A histidine near the end of a helix, the last of three along one face, sat in the middle of the site on the ribonuclease P protein component from Bacteroidales. The binder was a 117-residue nanobody, numbered sequentially along its chain and not by an antibody scheme. All structures and binding outcomes here were computed, and none was measured.

Target sequence: MADARPHSLPKSERLCSRKALQRLFTGSRRSVSVFPIRAVFAGSEKPGIRILVSVGKRHFKRAVRRNRVKRQLREAYRLNKQILRDWEGGLDIAFLWNTAEILPTRAVMLKMQHLLHRIHESASPAK

Starting nanobody: EVQLVESGGGLVQPGGSLRLSCVGSGRIDSLLFMGWYRQAPGQEPEFLARIYESGSTYYADSVKGRFTISRDLAKSTVYLQMDYLKPEDTAVYYCNALELGYTNIAWGQGTQVTVSS

This is the structural model for those sequences.
Amino acid sequence: MADARPHSLPKSERLCSRKALQRLFTGSRRSVSVFPIRAVFAGSEKPGIRILVSVGKRHFKRAVRRNRVKRQLREAYRLNKQILRDWEGGLDIAFLWNTAEILPTRAVMLKMQHLLHRIHESASPAK
Amino acid sequence: EVQLVESGGGLVQPGGSLRLSCVGSGRIDSLLFMGWYRQAPGQEPEFLARIYESGSTYYADSVKGRFTISRDLAKSTVYLQMDYLKPEDTAVYYCNALELGYTNIAWGQGTQVTVSS
């Protein structure tokens, strides 16, 4: 059995609403990190999973460098988002880049894999 | 990428028990997770249980209390203990896993479980 489109990232999965962003950062939320990526996430009333990526000016002064890292993060998420396929209910996630270095694309992919795994594991009760 | 082989399915009476096994082709302690799904004819696959790299477990509400996922790292095997089986549990049961560095979830071929009088 296989998802017909396991790696797509349609527009509906992009967190772009200012209102949704404010709820993410002002309500109950959780955070996990796999350096250099930090994820801030919270449940959402809207079904499905939405993401955004954030790369700050304090790390890269030039927009072209920030956009390059944003593309790496989106691609890494797109390739690994099936890790979250069984998350019940809605979920909003912001991925925050926390280094001044640009990493190889495969390194970003592996970090995102670990990060998504830890997000999903947070749904399990503590043992 | 990891190869998975399920076994242990069969015919069982209502109220009975079965233990399914899923053997991985290498060490399973490098997998991010392993888990179990089932699919009855004409239905969407149903999540049952997942065991994470840490050893933590998670269960679907429909099977919580009746099914137990566990693993034996030395045998590269994940188990699904199924107790108090009902006719509604009749399905093909699939093991899956995600190996670090791979972008697709690996699936086994499935093992049939039939619960009938």

That histidine was the target's His120, and the site also took in a second helix around Ile83 and the loop carrying Asp86. Each variant was built on the best design so far, called the parent, and compared with it.

## Variant 1: T57D

T57D changed the binder's Thr57, in CDR2, which only brushed the target's Ser124 and Pro125. The prediction was that it left binding about unchanged. Asp57 formed a backbone hydrogen bond to Ser124 and a salt bridge with the target's Lys127, while the binder's Tyr58 lost its packing on Ser124. A salt bridge to an exposed chain end may be worth little. The parent stayed.

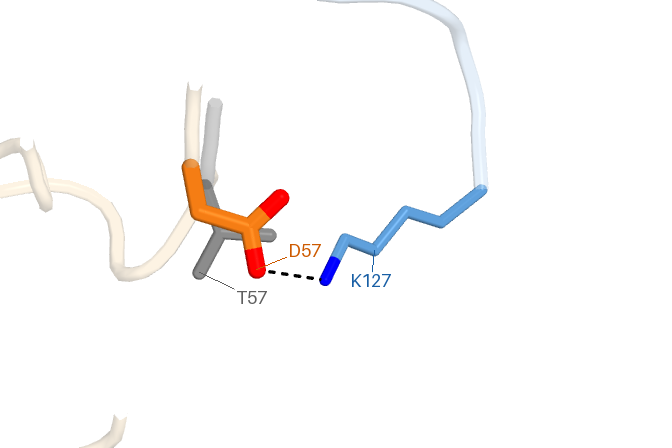
T57D beside the target's Lys127, with the old side chain gray, the new one orange and target residues blue. These views use one predicted model apiece and draw its polar contacts as dashes; a bond that most other predictions lack is treated as absent in the text.

## Variant 2: G101S

G101S added a side chain to Gly101 in CDR3, whose backbone hydrogen-bonded to the target's Gln113. Against the parent, the computed result was worse, and the change was dropped. No reliable pose emerged. Glycine may permit a turn, or a close approach to the helix, that serine cannot match.

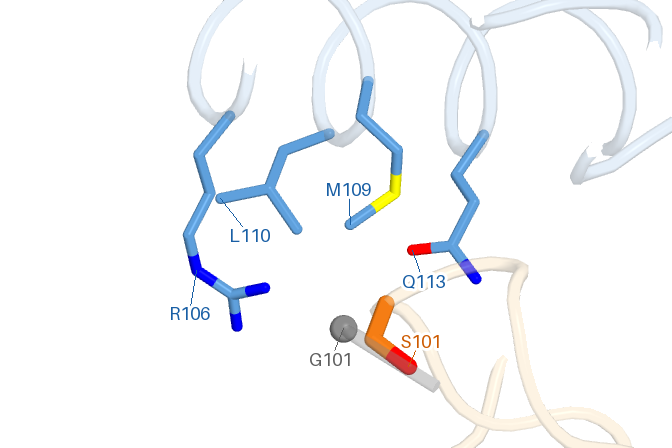
G101S laid onto the parent's pose, with the target's Arg106, Met109, Leu110 and Gln113.

## Variant 3: S54Q

S54Q lengthened Ser54 in CDR2, a hydrogen-bond partner of the target's Glu121. The variant was predicted to be less able to bind and was not kept. Its placement on the target was uncertain. Glutamine can also donate a hydrogen bond, but may have been too long for a gap that suited serine.

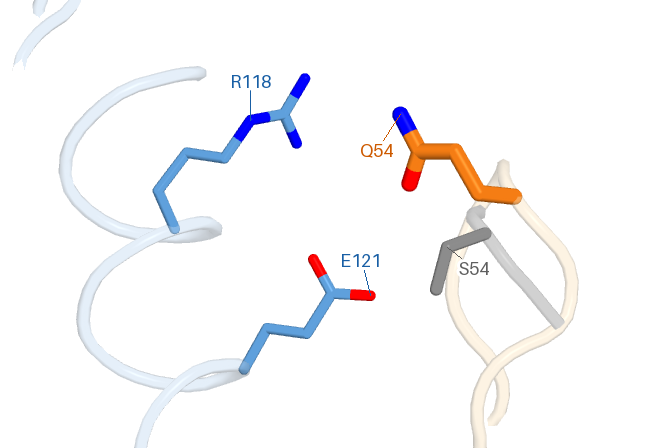
S54Q near the target's Arg118 and Glu121.

## Variant 4: Y58M

Y58M replaced Tyr58 in CDR2, which rested on the target's Ala123 and Ser124. The predicted outcome was a loss of affinity, so tyrosine stayed. The complex could not be modelled with confidence. A flexible methionine perhaps made a poor substitute for a flat, rigid ring.

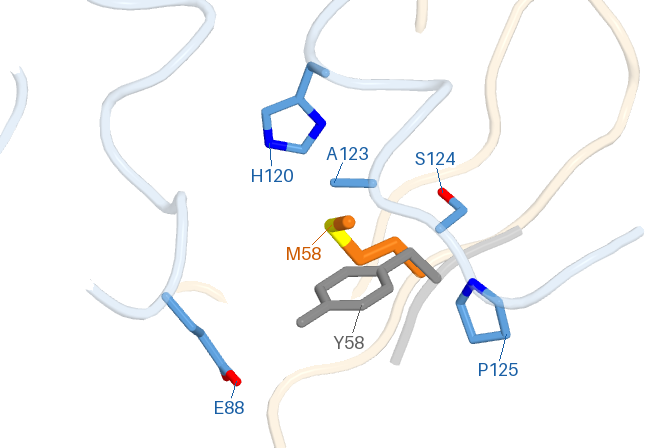
Y58M with the target's Glu88, His120, Ala123, Ser124 and Pro125.

## Variant 5: Y58L

Y58L put leucine in place of the same ring over the target's Ala123 and Ser124. This binder was expected to bind more weakly than the parent and was set aside. It too lacked a dependable pose, suggesting that hydrophobic character alone was not enough here.

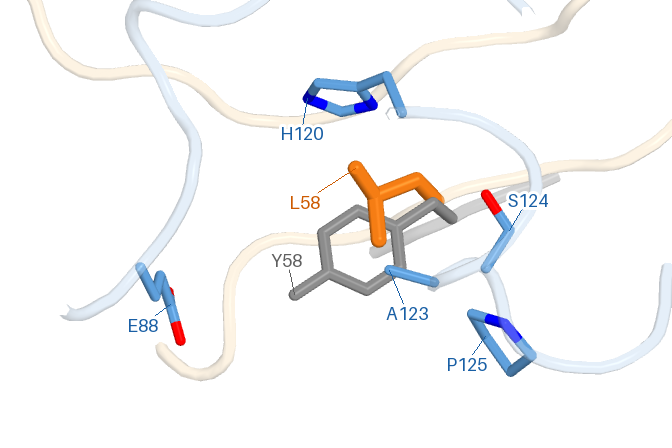
Y58L with the target's Glu88, His120, Ala123, Ser124 and Pro125.

## Variant 6: Y58I

Y58I exchanged Tyr58, still lying against the target's Ala123 and Ser124, for isoleucine. With it in place, the target was predicted to be engaged less well, and the parent stood. The pose was again unresolved. Branching nearer the backbone presumably did nothing to restore the ring's broad surface.

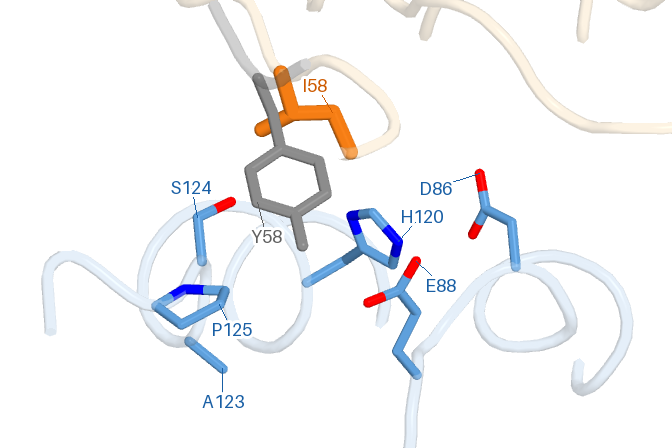
Y58I with the target's Asp86, Glu88, His120, Ala123, Ser124 and Pro125.

## Variant 7: R50N

R50N shortened Arg50 in CDR2. The arginine formed a salt bridge with the target's Asp86, hydrogen-bonded to the Ile83 backbone, and both bonded to and packed on His120. The change was expected to weaken binding and was discarded. No trustworthy pose was found. Asparagine probably lacked the charge and reach to link the two helices.

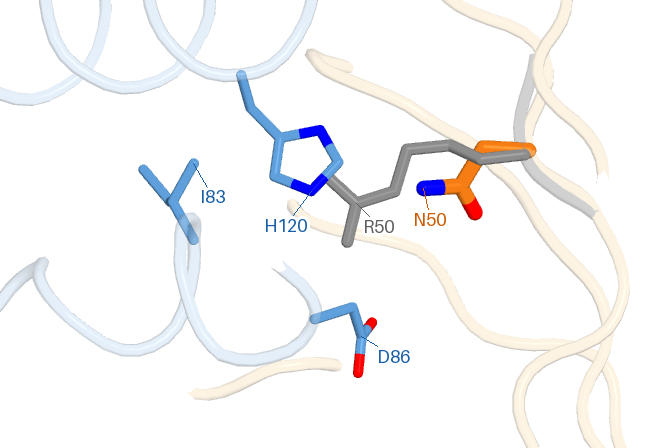
R50N laid onto the parent's pose, with the target's Ile83, Asp86 and His120.

## Variant 8: L100I

L100I altered the branching of Leu100 in CDR3, which lay against the target's Leu110 and His114. The computed result was better than the parent's, and this variant became the new parent. Ile100 packed only on His114, and the binder's Leu32 lost its backbone hydrogen bond to the target's His117. These contacts did not explain the gain, though isoleucine may have steadied the loop.

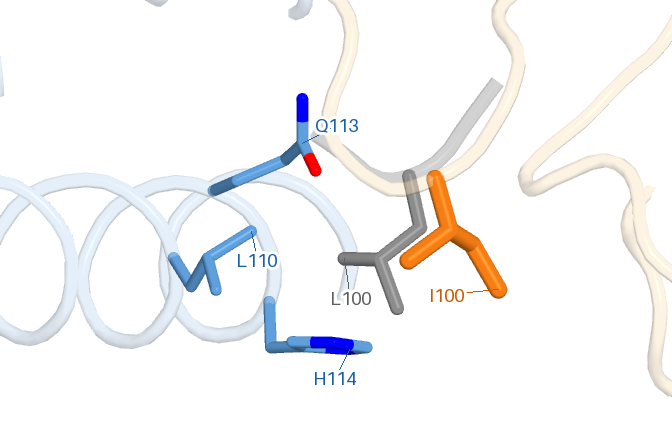
L100I with the target's Leu110, Gln113 and His114.

## Variant 9: Y58R

Y58R placed a positive charge at Tyr58, which in this parent packed on the target's His120 and Ala123. The variant was predicted to bind less well and was not carried forward. Arg58 kept that packing and hydrogen-bonded to His120, while the binder's Arg50 and Leu32 regained bonds to His120 and His117, respectively. The added bonds left the loss unexplained, but all the replacements tried here were consistent with a preference for the aromatic ring.

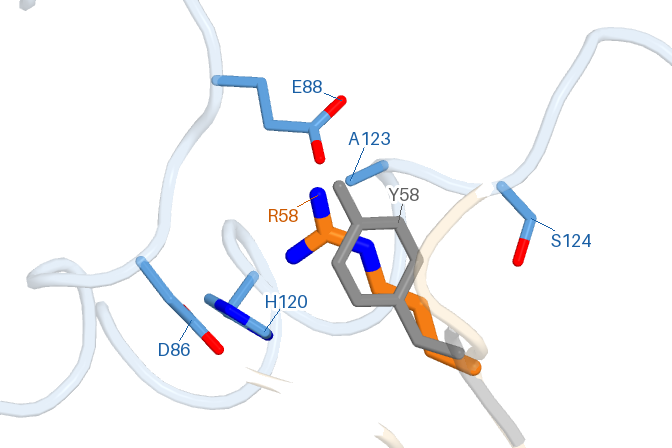
Y58R with the target's Asp86, Glu88, His120, Ala123 and Ser124.

## Variant 10: I105R

I105R replaced Ile105 in CDR3, which packed against the target's Gln82. The predicted outcome was a large loss of affinity, and isoleucine was retained. The variant had no convincing pose. Arginine may have spoiled a compact nonpolar contact while bringing positive charge near the target's Arg85.

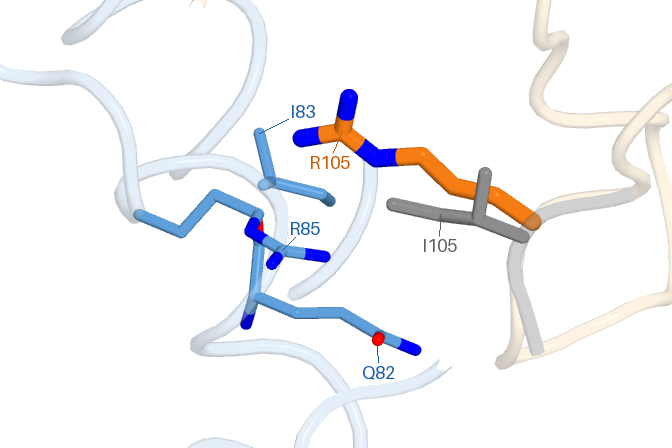
I105R laid onto the parent's pose, with the target's Gln82, Ile83 and Arg85.

## Variant 11: L98Y

L98Y enlarged Leu98 in CDR3, which sat on the target's Ile83. This binder was modelled as binding more strongly than the parent and took its place. Tyr98 kept the Ile83 packing and added a hydrogen bond to the target's Asn80, and the binder's Leu32 recovered its backbone bond to His117. Tyrosine likely suited a nonpolar patch with a polar edge, offering a ring to one and a hydroxyl to the other.

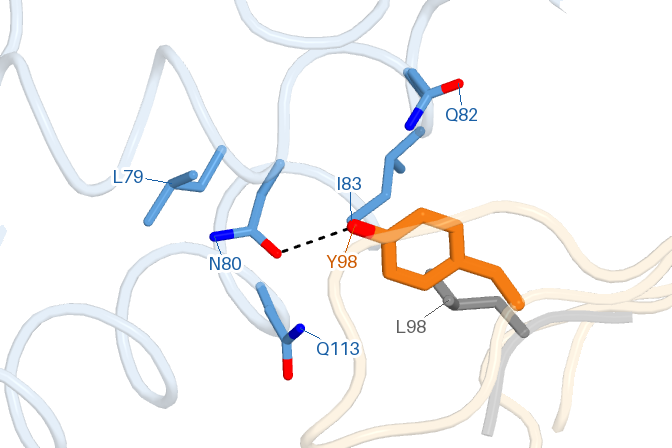
L98Y with the target's Leu79, Asn80, Gln82, Ile83 and Gln113.

## Variant 12: Y52G

Y52G removed the side chain of Tyr52 in CDR2. It had packed on the target's His117, His120 and Glu121 and hydrogen-bonded to the side chain and backbone of His120. With glycine in place, the target was predicted to be engaged far better, making this the new parent.

Gly52 only grazed His117. However, the binder's Phe33 now packed on His117 and its Trp107 on the target's Arg85, while Tyr58 lost contact with Ser124. One possible reading is that the tyrosine, despite its contacts, had kept the rest of the binder from settling against the target.

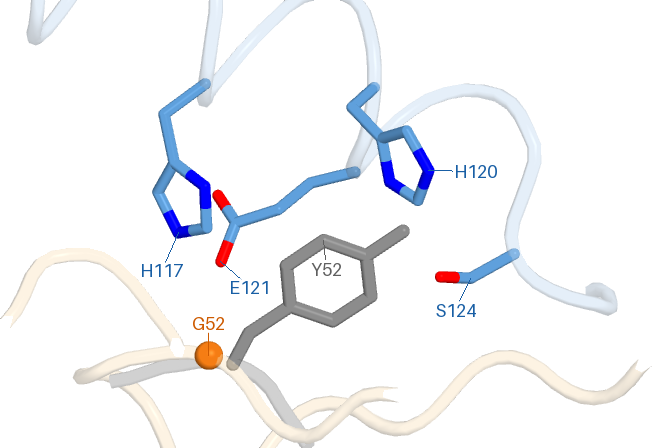
Y52G with the target's His117, His120, Glu121 and Ser124.

## Variant 13: R50N

R50N was applied to the parent carrying Gly52. Here Arg50 hydrogen-bonded to the target's His117, and still engaged Asp86, the Ile83 backbone and His120. The change was expected to weaken binding greatly and was rejected. As before, no reliable pose emerged, suggesting that both backgrounds depended on this long, charged bridge.

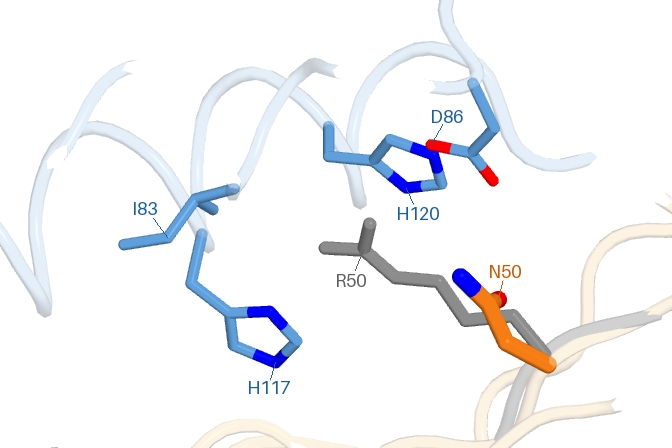
R50N laid onto the parent's pose, with the target's Ile83, Asp86, His117 and His120.

## Variant 14: F33H

F33H put a smaller, more polar ring at Phe33 in CDR1, which packed on the target's Ile83 and His117. The computed result was far worse than the parent's, so phenylalanine stayed. The pose shifted, His33 found no stable contact, and the neighbouring Leu32 lost its hold on the target's Gln113 and His117. The surface between the helices probably needed a nonpolar ring.

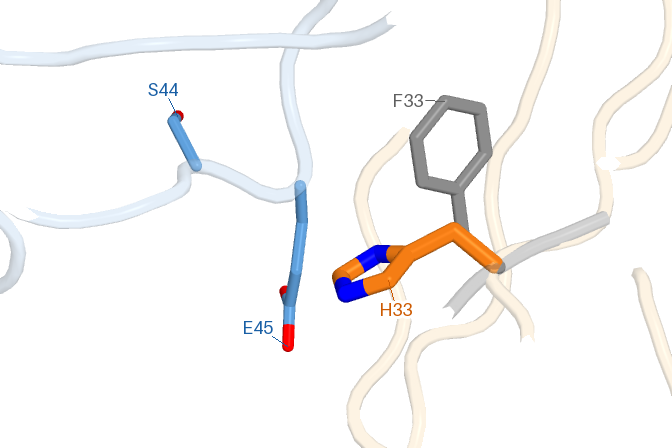
F33H with the parent laid onto the new pose, beside the target's Ser44 and Glu45.

## Variant 15: N104V

N104V replaced Asn104 in CDR3, which made only glancing contact with the target's His7 and Gln82. The variant was predicted to be much less able to bind and was dropped. It could not be placed with confidence. Such light contacts did not account for the loss, though asparagine may have supported a loop shape that valine disfavors.

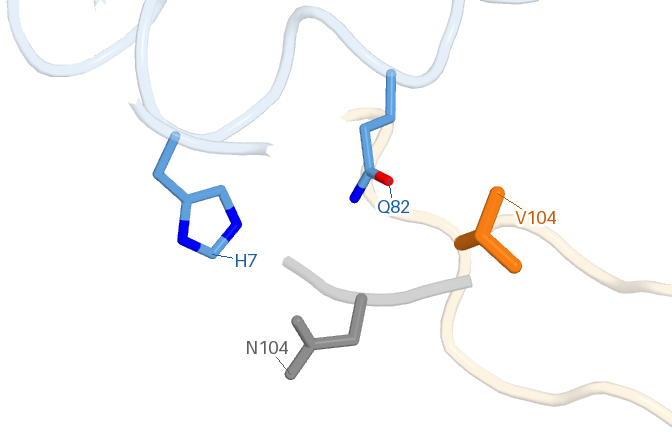
N104V laid onto the parent's pose, with the target's His7 and Gln82.

## The final design

The best design was variant 12, carrying L100I, L98Y and Y52G. It had a confidently modelled interface and was predicted to bind far better than the starting nanobody.

Final sequence: EVQLVESGGGLVQPGGSLRLSCVGSGRIDSLLFMGWYRQAPGQEPEFLARIGESGSTYYADSVKGRFTISRDLAKSTVYLQMDYLKPEDTAVYYCNAYEIGYTNIAWGQGTQVTVSS

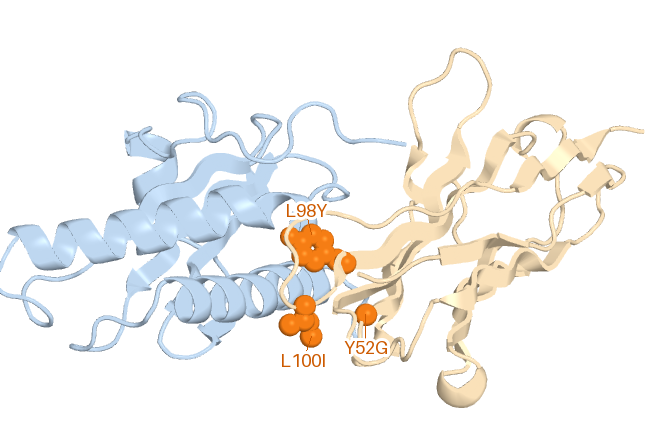
The whole final complex, with the target pale blue, the binder pale orange and the side chains that differ from the start as orange spheres.

## What this target wants

The predictions favored a binder spanning both target helices. Its Arg50 supplied length and positive charge toward the target's Asp86, Ile83 and histidines. Its Phe33 covered Ile83 and His117 with a nonpolar ring, and its Tyr98 combined packing on Ile83 with a bond to Asn80.

Around that core, the models preferred the binder's Tyr58 over the target's His120 and Ala123, a short Ser54 at Glu121, and isoleucines at 100 and 105 against His114 and Gln82. They favored glycine at binder positions 52 and 101, and asparagine at 104.

The predictions argued against shortening Arg50, making position 33 polar, removing the ring at 58, enlarging 52, 54 or 101, and putting valine at 104 or arginine at 105. Extra polar contacts at 57 or 58 brought no predicted benefit, whereas the largest computed gain came from removing a side chain that had looked well engaged.